The target is a bacterial YCII-related domain-containing protein.

Target sequence: MQYLLLCCFDEERWANLPESRRDEIMRQYGAWKQEITQSGQYRAGAKLQPTSSATTIRARHGKPTLTDGPFAETKEQLGGYHLIECQDLDEALAVARRIPTLDAGGVIEVRPLDPTM

Starting nanobody, numbered sequentially along the chain: QVQLVESGGGLVQPRGSLRLSCAASGFTLSSTVTSWYRQAPGKEREMVSTIYKKGRIINYSDSVKGRFTISRDNAKNTVYLHMNSLKPEDTAVYYCNALTRKIDPWGQGTQVTVSS

Predicted starting complex, target first:
Amino acid sequence: MQYLLLCCFDEERWANLPESRRDEIMRQYGAWKQEITQSGQYRAGAKLQPTSSATTIRARHGKPTLTDGPFAETKEQLGGYHLIECQDLDEALAVARRIPTLDAGGVIEVRPLDPTM
Amino acid sequence: QVQLVESGGGLVQPRGSLRLSCAASGFTLSSTVTSWYRQAPGKEREMVSTIYKKGRIINYSDSVKGRFTISRDNAKNTVYLHMNSLKPEDTAVYYCNALTRKIDPWGQGTQVTVSS
């Protein structure tokens, strides 16, 4: 079964971390990705550019409109994603909880894919 | 009433070997994702090895790969960490953890000290 890991972080908090802390987190993240790639659990993923690069499209009165920025204004914003293949939610949680941004205040939503789509 | 109890730690010389045990009660280990973690003084806790429900998927940290082996005995409801070629850098408290959506128990830890 496939799970999407939605990796969120407060962008200001990330920018304010010491450079050495960000470097260590990114090194640990690379090790994490390598481990689950070798185990065959990793399928796809990407780091996103900051929300300052986002454009939101809504339909308003049947008409698409564009606004700068993300669709939701939340403290933690989506900064990346991973698609993983796991037996069940227990395995997906075991994989996700080792993502190193969690130790620095990151948040991860684990969402199973709908197999009928 | 779920519980994990680690044992088998001790003092060993460099290049020595140890086997750690983690016995579970109140739940079935083979129904969990089971991991060994370690924490050295002044350092963050780090994953050492993980065995998944099917047992065919096993992860090791790079620092222990080739030297440590995780295994599980389902009849004894126990997970093991076989440690070989021990180094002073392996000195830490070793913790067992079992994870499901519903539970996340940790053991109290067992001390491993590798003399320098």
């Amino acid at each position: 079964m496939q799970y999407l890991l939605l990796c969120c972080f407060d962008e200001e908090r990330w920018a304010n971390l010491p450079e050495s802390r960000r470097d260590e987190i990114m090194r640990q993240y690379g090790a994490w990705k390598q481990e689950i790639t070798q185990s065959g659990q990793y399928r796809a993923g990407a780091k996103l550019q900051p929300t300052s690069s986002a454009t939101t499209i809504r339909a308003r009165h049947g008409k698409p409109t564009l606004t700068d920025g993300p669709f939701a204004e939340t403290k933690e914003q989506l900064g990346g994603y991973h698609l993983i293949e796991c037996q069940d939610l227990d395995e997906a949680l075991a994989v996700a909880r080792r993502i190193p941004t969690l130790d620095a205040g990151g948040v991860i939503e684990v969402r199973p894919l709908d197999p009928t789509m | 009433q779920v519980q994990l109890v680690e044992s088998g730690g001790g003092l060993v010389q460099p290049r020595g070997s140890l086997r750690l045990s983690c016995a579970a009660s109140g739940f079935t280990l083979s129904s969990t994702v089971t991991s060994w973690y370690r924490q050295a003084p002044g350092k963050e806790r780090e994953m050492v090895s993980t065995i998944y429900k099917k047992g065919r998927i096993i992860n090791y940290s790079d620092s222990v790969k080739g030297r440590f082996t995780i295994s599980r005995d389902n009849a004894k409801n126990t997970v093991y960490l076989h440690m070989n070629s021990l180094k002073p850098e392996d000195t830490a408290v070793y913790y067992c953890n079992a994870l499901t959506r519903k539970i996340d128990p940790w053991g109290q830890g067992t001390q491993v000290t590798v003399s320098s």

Every structure here is predicted, and every binding outcome is inferred from those predictions rather than measured.

We begin with D104Q in the nanobody's CDR3, and computed binding goes down relative to the starting design, our baseline. D104 forms a salt bridge with R97 on a target helix, whereas the neutral glutamine hardly reaches that arginine. Losing the charge pair probably explains the drop, and we keep D104.

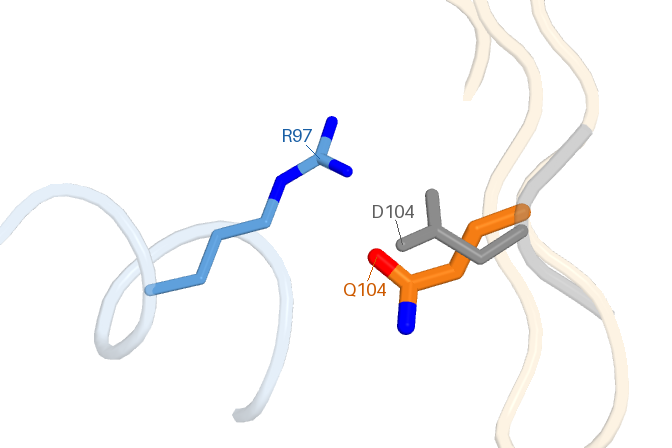
D104Q beside target R97, with the old side chain in gray, the new one in orange and the target in blue. In every panel, a dashed line is a polar contact in that particular model; some don't hold up in repeat predictions, and the text doesn't count them.

The next candidate, L99V in CDR3, is computed to be strongly unfavorable. L99 rests against target L93, A94 and R97, which offer nonpolar surface across neighboring helical turns. With valine, the nanobody has no reliable predicted placement. Valine is shorter and branches closer to the backbone, so it may be unable to cover that surface.

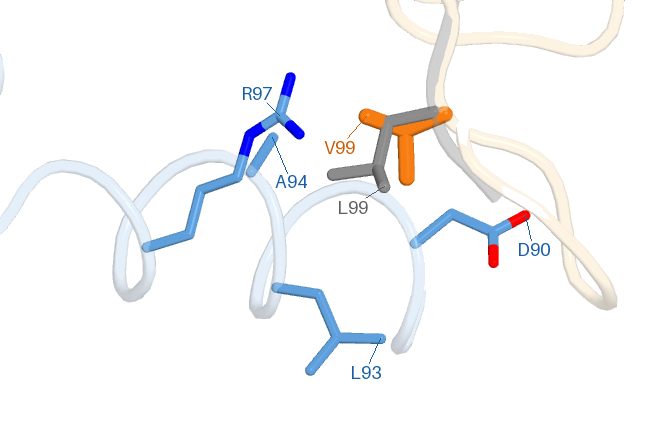
L99V laid onto the baseline pose, with target D90, L93, A94 and R97.

Moving to CDR2, K53T sends computed binding sharply down. The lysine makes salt bridges with target D88 and D90 and also lies against D90, while the threonine candidate yields no trustworthy complex. A long, positively charged side chain suits this acidic patch, and threonine offers neither the reach nor the charge.

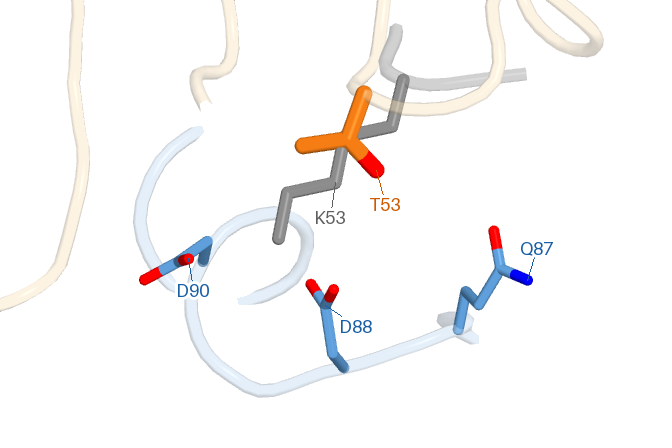
K53T near target Q87, D88 and D90.

At the same position, K53S is heavily disfavored by the calculation. Again the binding geometry is uncertain, so we cannot assign contacts to the serine. Because serine is unbranched, threonine's branching is unlikely to be the whole problem. The shared loss of lysine's reach and charge is the simpler reading, and K53 stays.

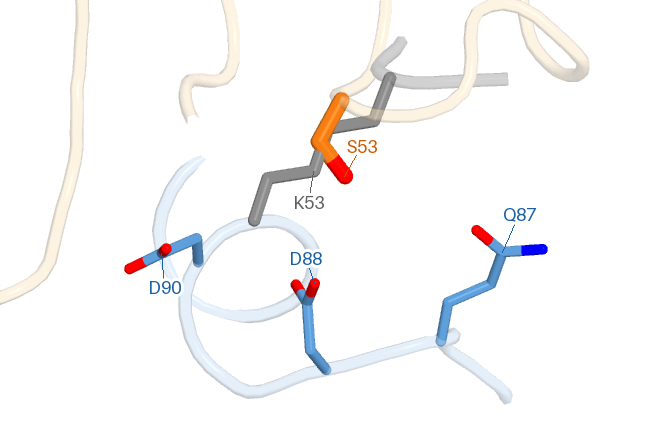
K53S near target Q87, D88 and D90.

Back in CDR3, computed binding goes down steeply with D104E. Glutamate keeps the charge that pairs with target R97, yet the model cannot place this candidate with confidence, and it falls further than the glutamine did. Charge alone seems insufficient, and aspartate's shorter geometry may matter too.

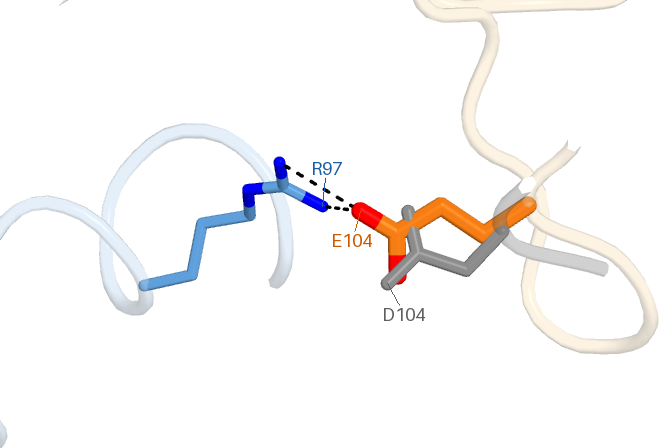
D104E beside target R97.

With K54S in CDR2, computed binding goes up by a large margin. The lysine leans on target Q87, while the serine only brushes target E91. The gains appear elsewhere: binder Y52 meets target Q41, the K53 backbone hydrogen-bonds to target E91, and binder N59 hydrogen-bonds to target S39. A smaller residue may let the whole loop settle more snugly. This candidate becomes the baseline.

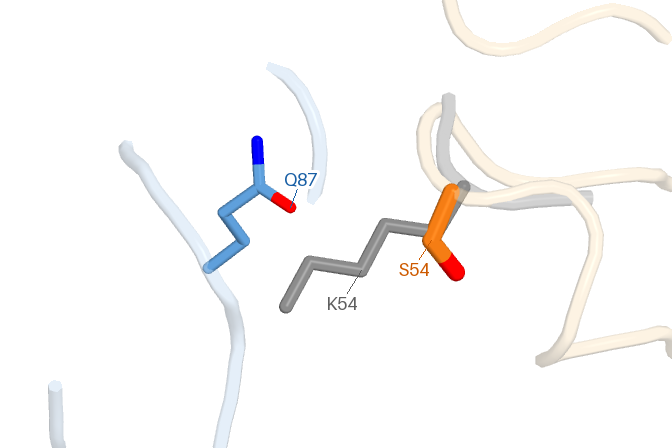
K54S beside target Q87.

On that background, N97E in CDR3 is computed to be unfavorable. The asparagine's hydrogen bond to target R97 becomes a salt bridge, but binder L99 loses its contact with target L93. One reading is that fitting the longer, charged side chain disturbs nearby nonpolar packing, at a cost the new charge pair does not repay. We retain N97.

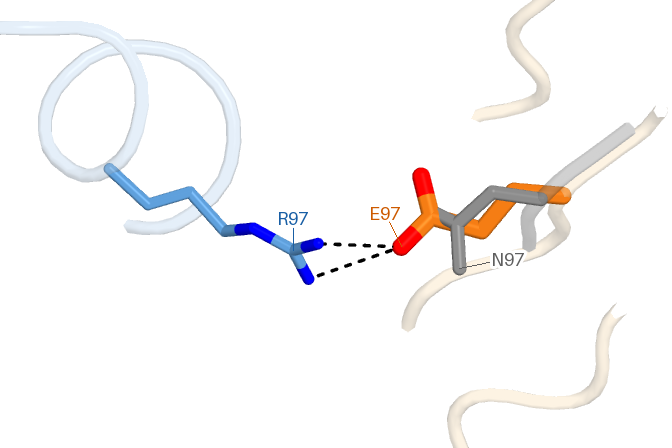
Binder change N97E beside target R97.

The calculation strongly disfavors I58H in CDR2. Isoleucine only grazes target S39, and histidine packs against it. Binder V33 also gains contact with target D90, binder R56 forms a salt bridge with target E91, and binder E44 no longer sits near the like-charged target D103. However, binder Y52 comes away from target Q41 and V95. That loss may outweigh the apparent gains, though the contacts alone do not settle it.

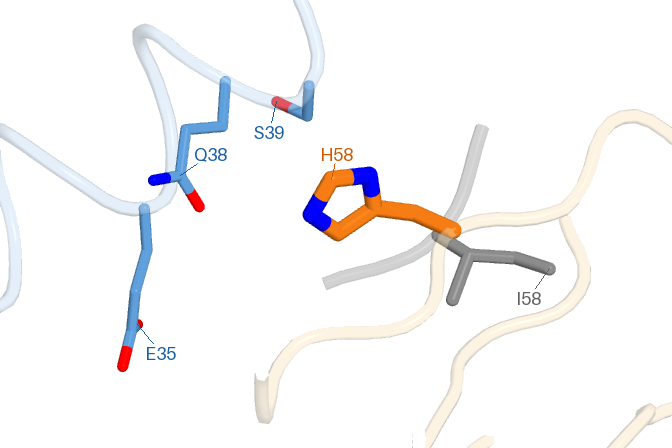
I58H with target E35, Q38 and S39.

Y52V, also in CDR2, brings a large fall in computed binding. In the baseline, the tyrosine spans target Q41, E91 and V95, linking a loop to a helix. With valine, no dependable complex emerges. A broad aromatic ring can plausibly cover a surface that a small branched side chain cannot.

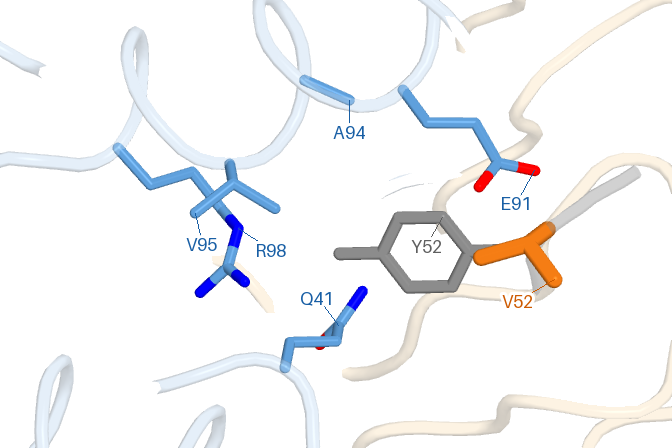
Y52V laid onto the baseline pose, with target Q41, E91, A94, V95 and R98.

In CDR3, R101F is computed to be highly unfavorable. R101 makes a backbone hydrogen bond to target D90, which phenylalanine could in principle preserve, but this candidate has no convincing placement. The side chain therefore seems to matter, perhaps because a flexible, positive group suits the acidic surroundings better than a rigid nonpolar ring.

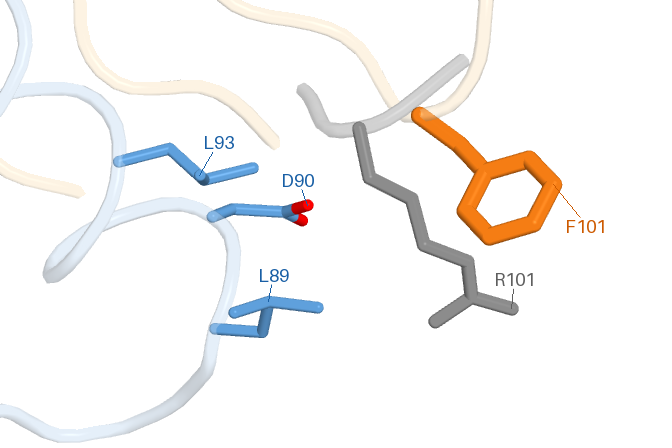
R101F superimposed on the baseline pose, with target L89, D90 and L93.

When we make L99Q, computed binding drops sharply. Leucine's packing against target L93, A94 and R97 gives way to an uncertain complex. Glutamine has the length that valine lacks, but its polar amide is probably a poor match for this patch. Together, these changes suggest a need for both reach and nonpolar character.

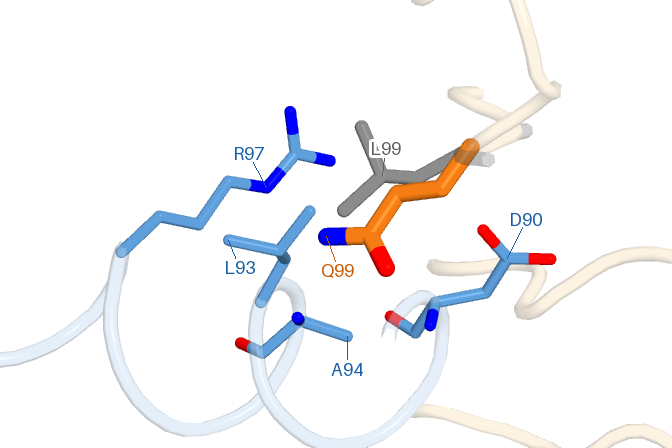
L99Q laid onto the baseline pose, with target D90, L93, A94 and R97.

Next door, T100V is strongly disfavored by the calculation. Threonine sits against target D90, whereas valine makes only glancing contact, and binder D62 now comes near the like-charged target E35. The side chains are similar in shape, so the threonine hydroxyl may help beside the aspartate or support the loop's conformation.

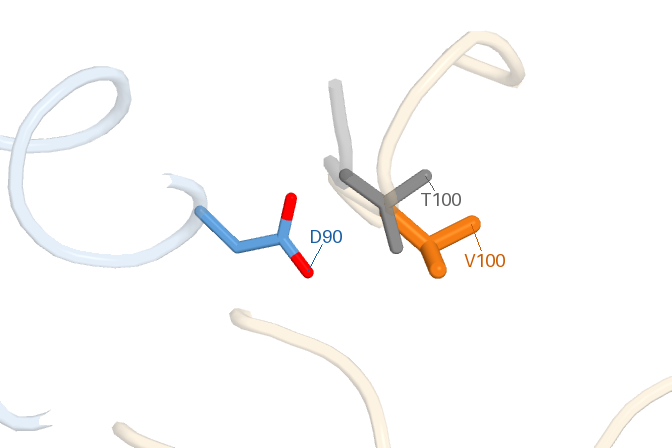
T100V beside target D90.

R101G takes computed binding far below the baseline. The backbone hydrogen bond to target D90 needs no side chain in principle, yet the glycine candidate cannot be placed reliably. Added flexibility may hurt, but glycine and phenylalanine both remove the positive charge, which offers a common explanation.

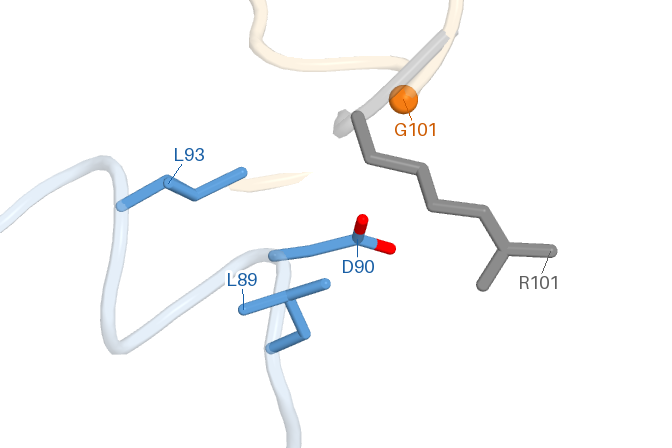
R101G superimposed on the baseline pose, with target L89, D90 and L93.

Returning to CDR2, I57G is computed to be very unfavorable. Isoleucine rests on target Q41, and glycine keeps no consistent contact. Binder V33 picks up target D90, but Y52 leaves target V95, the K53 backbone loses its hydrogen bond to target E91, and N59 loses its bond to target Q41. These scattered losses suggest that I57 braces the loop as well as touching the target.

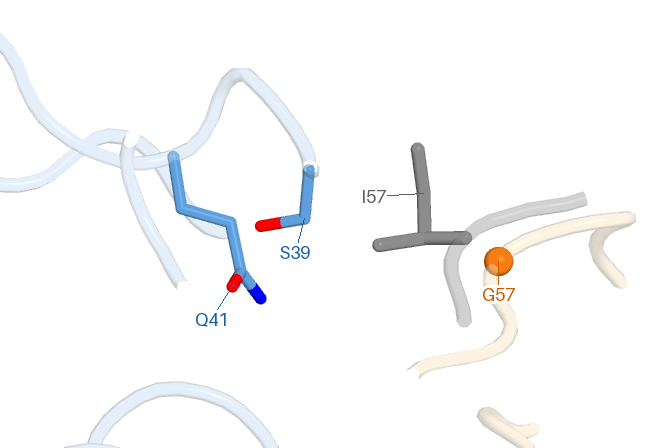
I57G with target S39 and Q41.

With L99F in CDR3, computed binding goes up. Phenylalanine keeps leucine's contacts with target L93, A94 and R97. Meanwhile, binder R101 gains packing against target L93, and binder E44 is no longer close to the like-charged target D103. The larger nonpolar face probably covers the helix more fully, consistent with the poor showing of valine and glutamine. The baseline now carries both K54S and L99F.

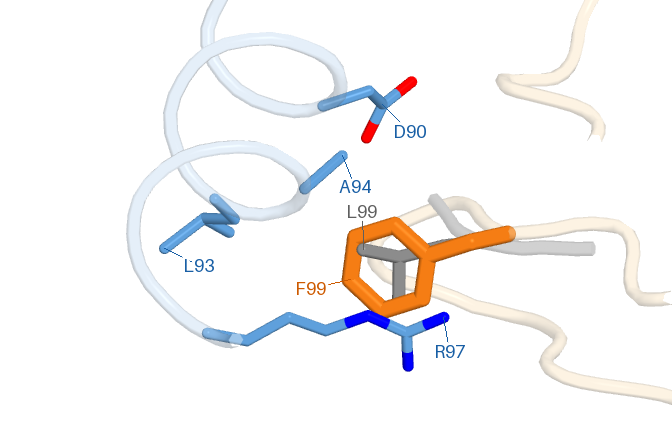
L99F with target D90, L93, A94 and R97.

Against this baseline, the calculation heavily disfavors Y52A in CDR2. Where tyrosine covers target Q41, E91 and V95, alanine scarcely touches E91, and binder K53 also stops packing against that glutamate. As with valine, a small side chain appears unable to replace the ring.

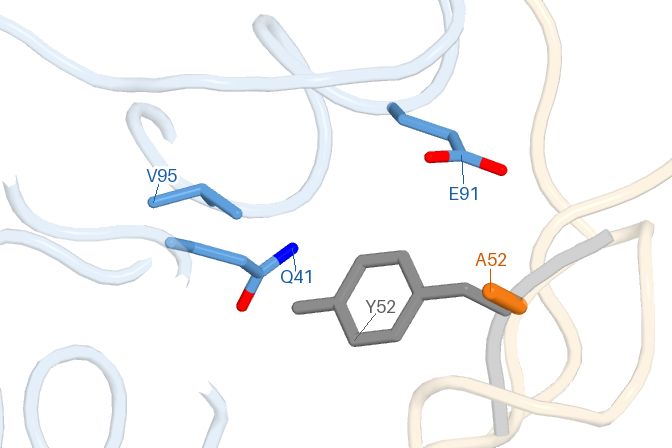
Y52A with target Q41, E91 and V95.

Applied to the current baseline, K53T lowers computed binding. Threonine keeps the backbone hydrogen bond to target E91 and adds further hydrogen bonding there. However, lysine's salt bridges to target D88 and D90 are gone, along with its packing, and binder T100 loses contact with D90. The penalty is milder than in the starting design, perhaps because the rest of the interface is now better supported, but K53 stays.

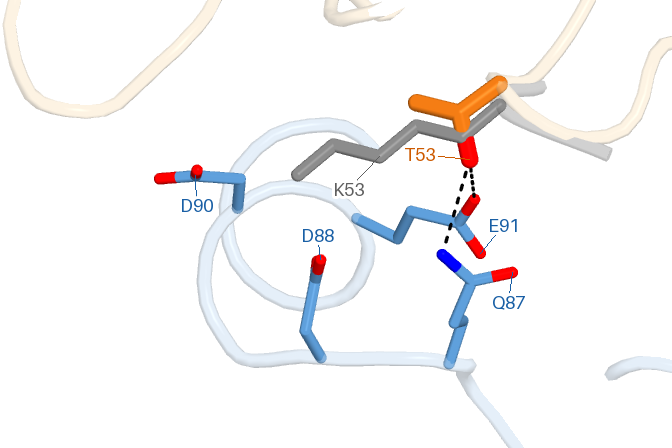
K53T with target Q87, D88, D90 and E91.

The best design overall combines K54S and L99F. Its computed binding is far above that of the start, and its interface is predicted with confidence.

Final sequence: QVQLVESGGGLVQPRGSLRLSCAASGFTLSSTVTSWYRQAPGKEREMVSTIYKSGRIINYSDSVKGRFTISRDNAKNTVYLHMNSLKPEDTAVYYCNAFTRKIDPWGQGTQVTVSS

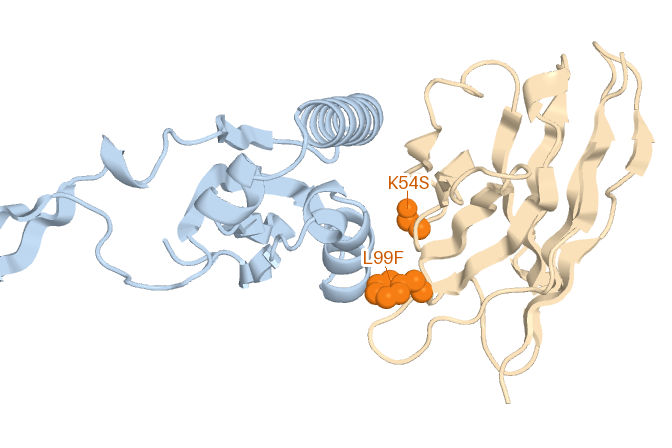
The whole final complex, with the target in pale blue, the binder in pale orange and the changed side chains S54 and F99 as orange spheres.

So what does this target want from a binder? The predictions favor matching both the acidic and the nonpolar parts of its helix from L89 to R98. At the acidic end, around target D88 and D90, they favor long, positive side chains at binder positions 53 and 101, with threonine at 100. Over target L93, A94 and R97, they favor a large nonpolar residue at 99, where phenylalanine is the best of those tried. Target R97 is best served by the short polar side chains of binder N97 and D104.

In CDR2, the predictions favor the aromatic Y52 across target Q41, E91 and V95, a bulky nonpolar I57 against Q41, and a small serine at 54. Binder V33, M47, N59 and K65 complete the modelled interface, although no candidate tests them.

The predictions argue against shrinking binder positions 52, 57 or 99, making 99 polar, and removing the charges at 53, 101 or 104. They also disfavor glutamate at 97 or 104, histidine at 58 and valine at 100. A new salt bridge can come with lower computed binding, so judge each change by what happens to the packing around it as well.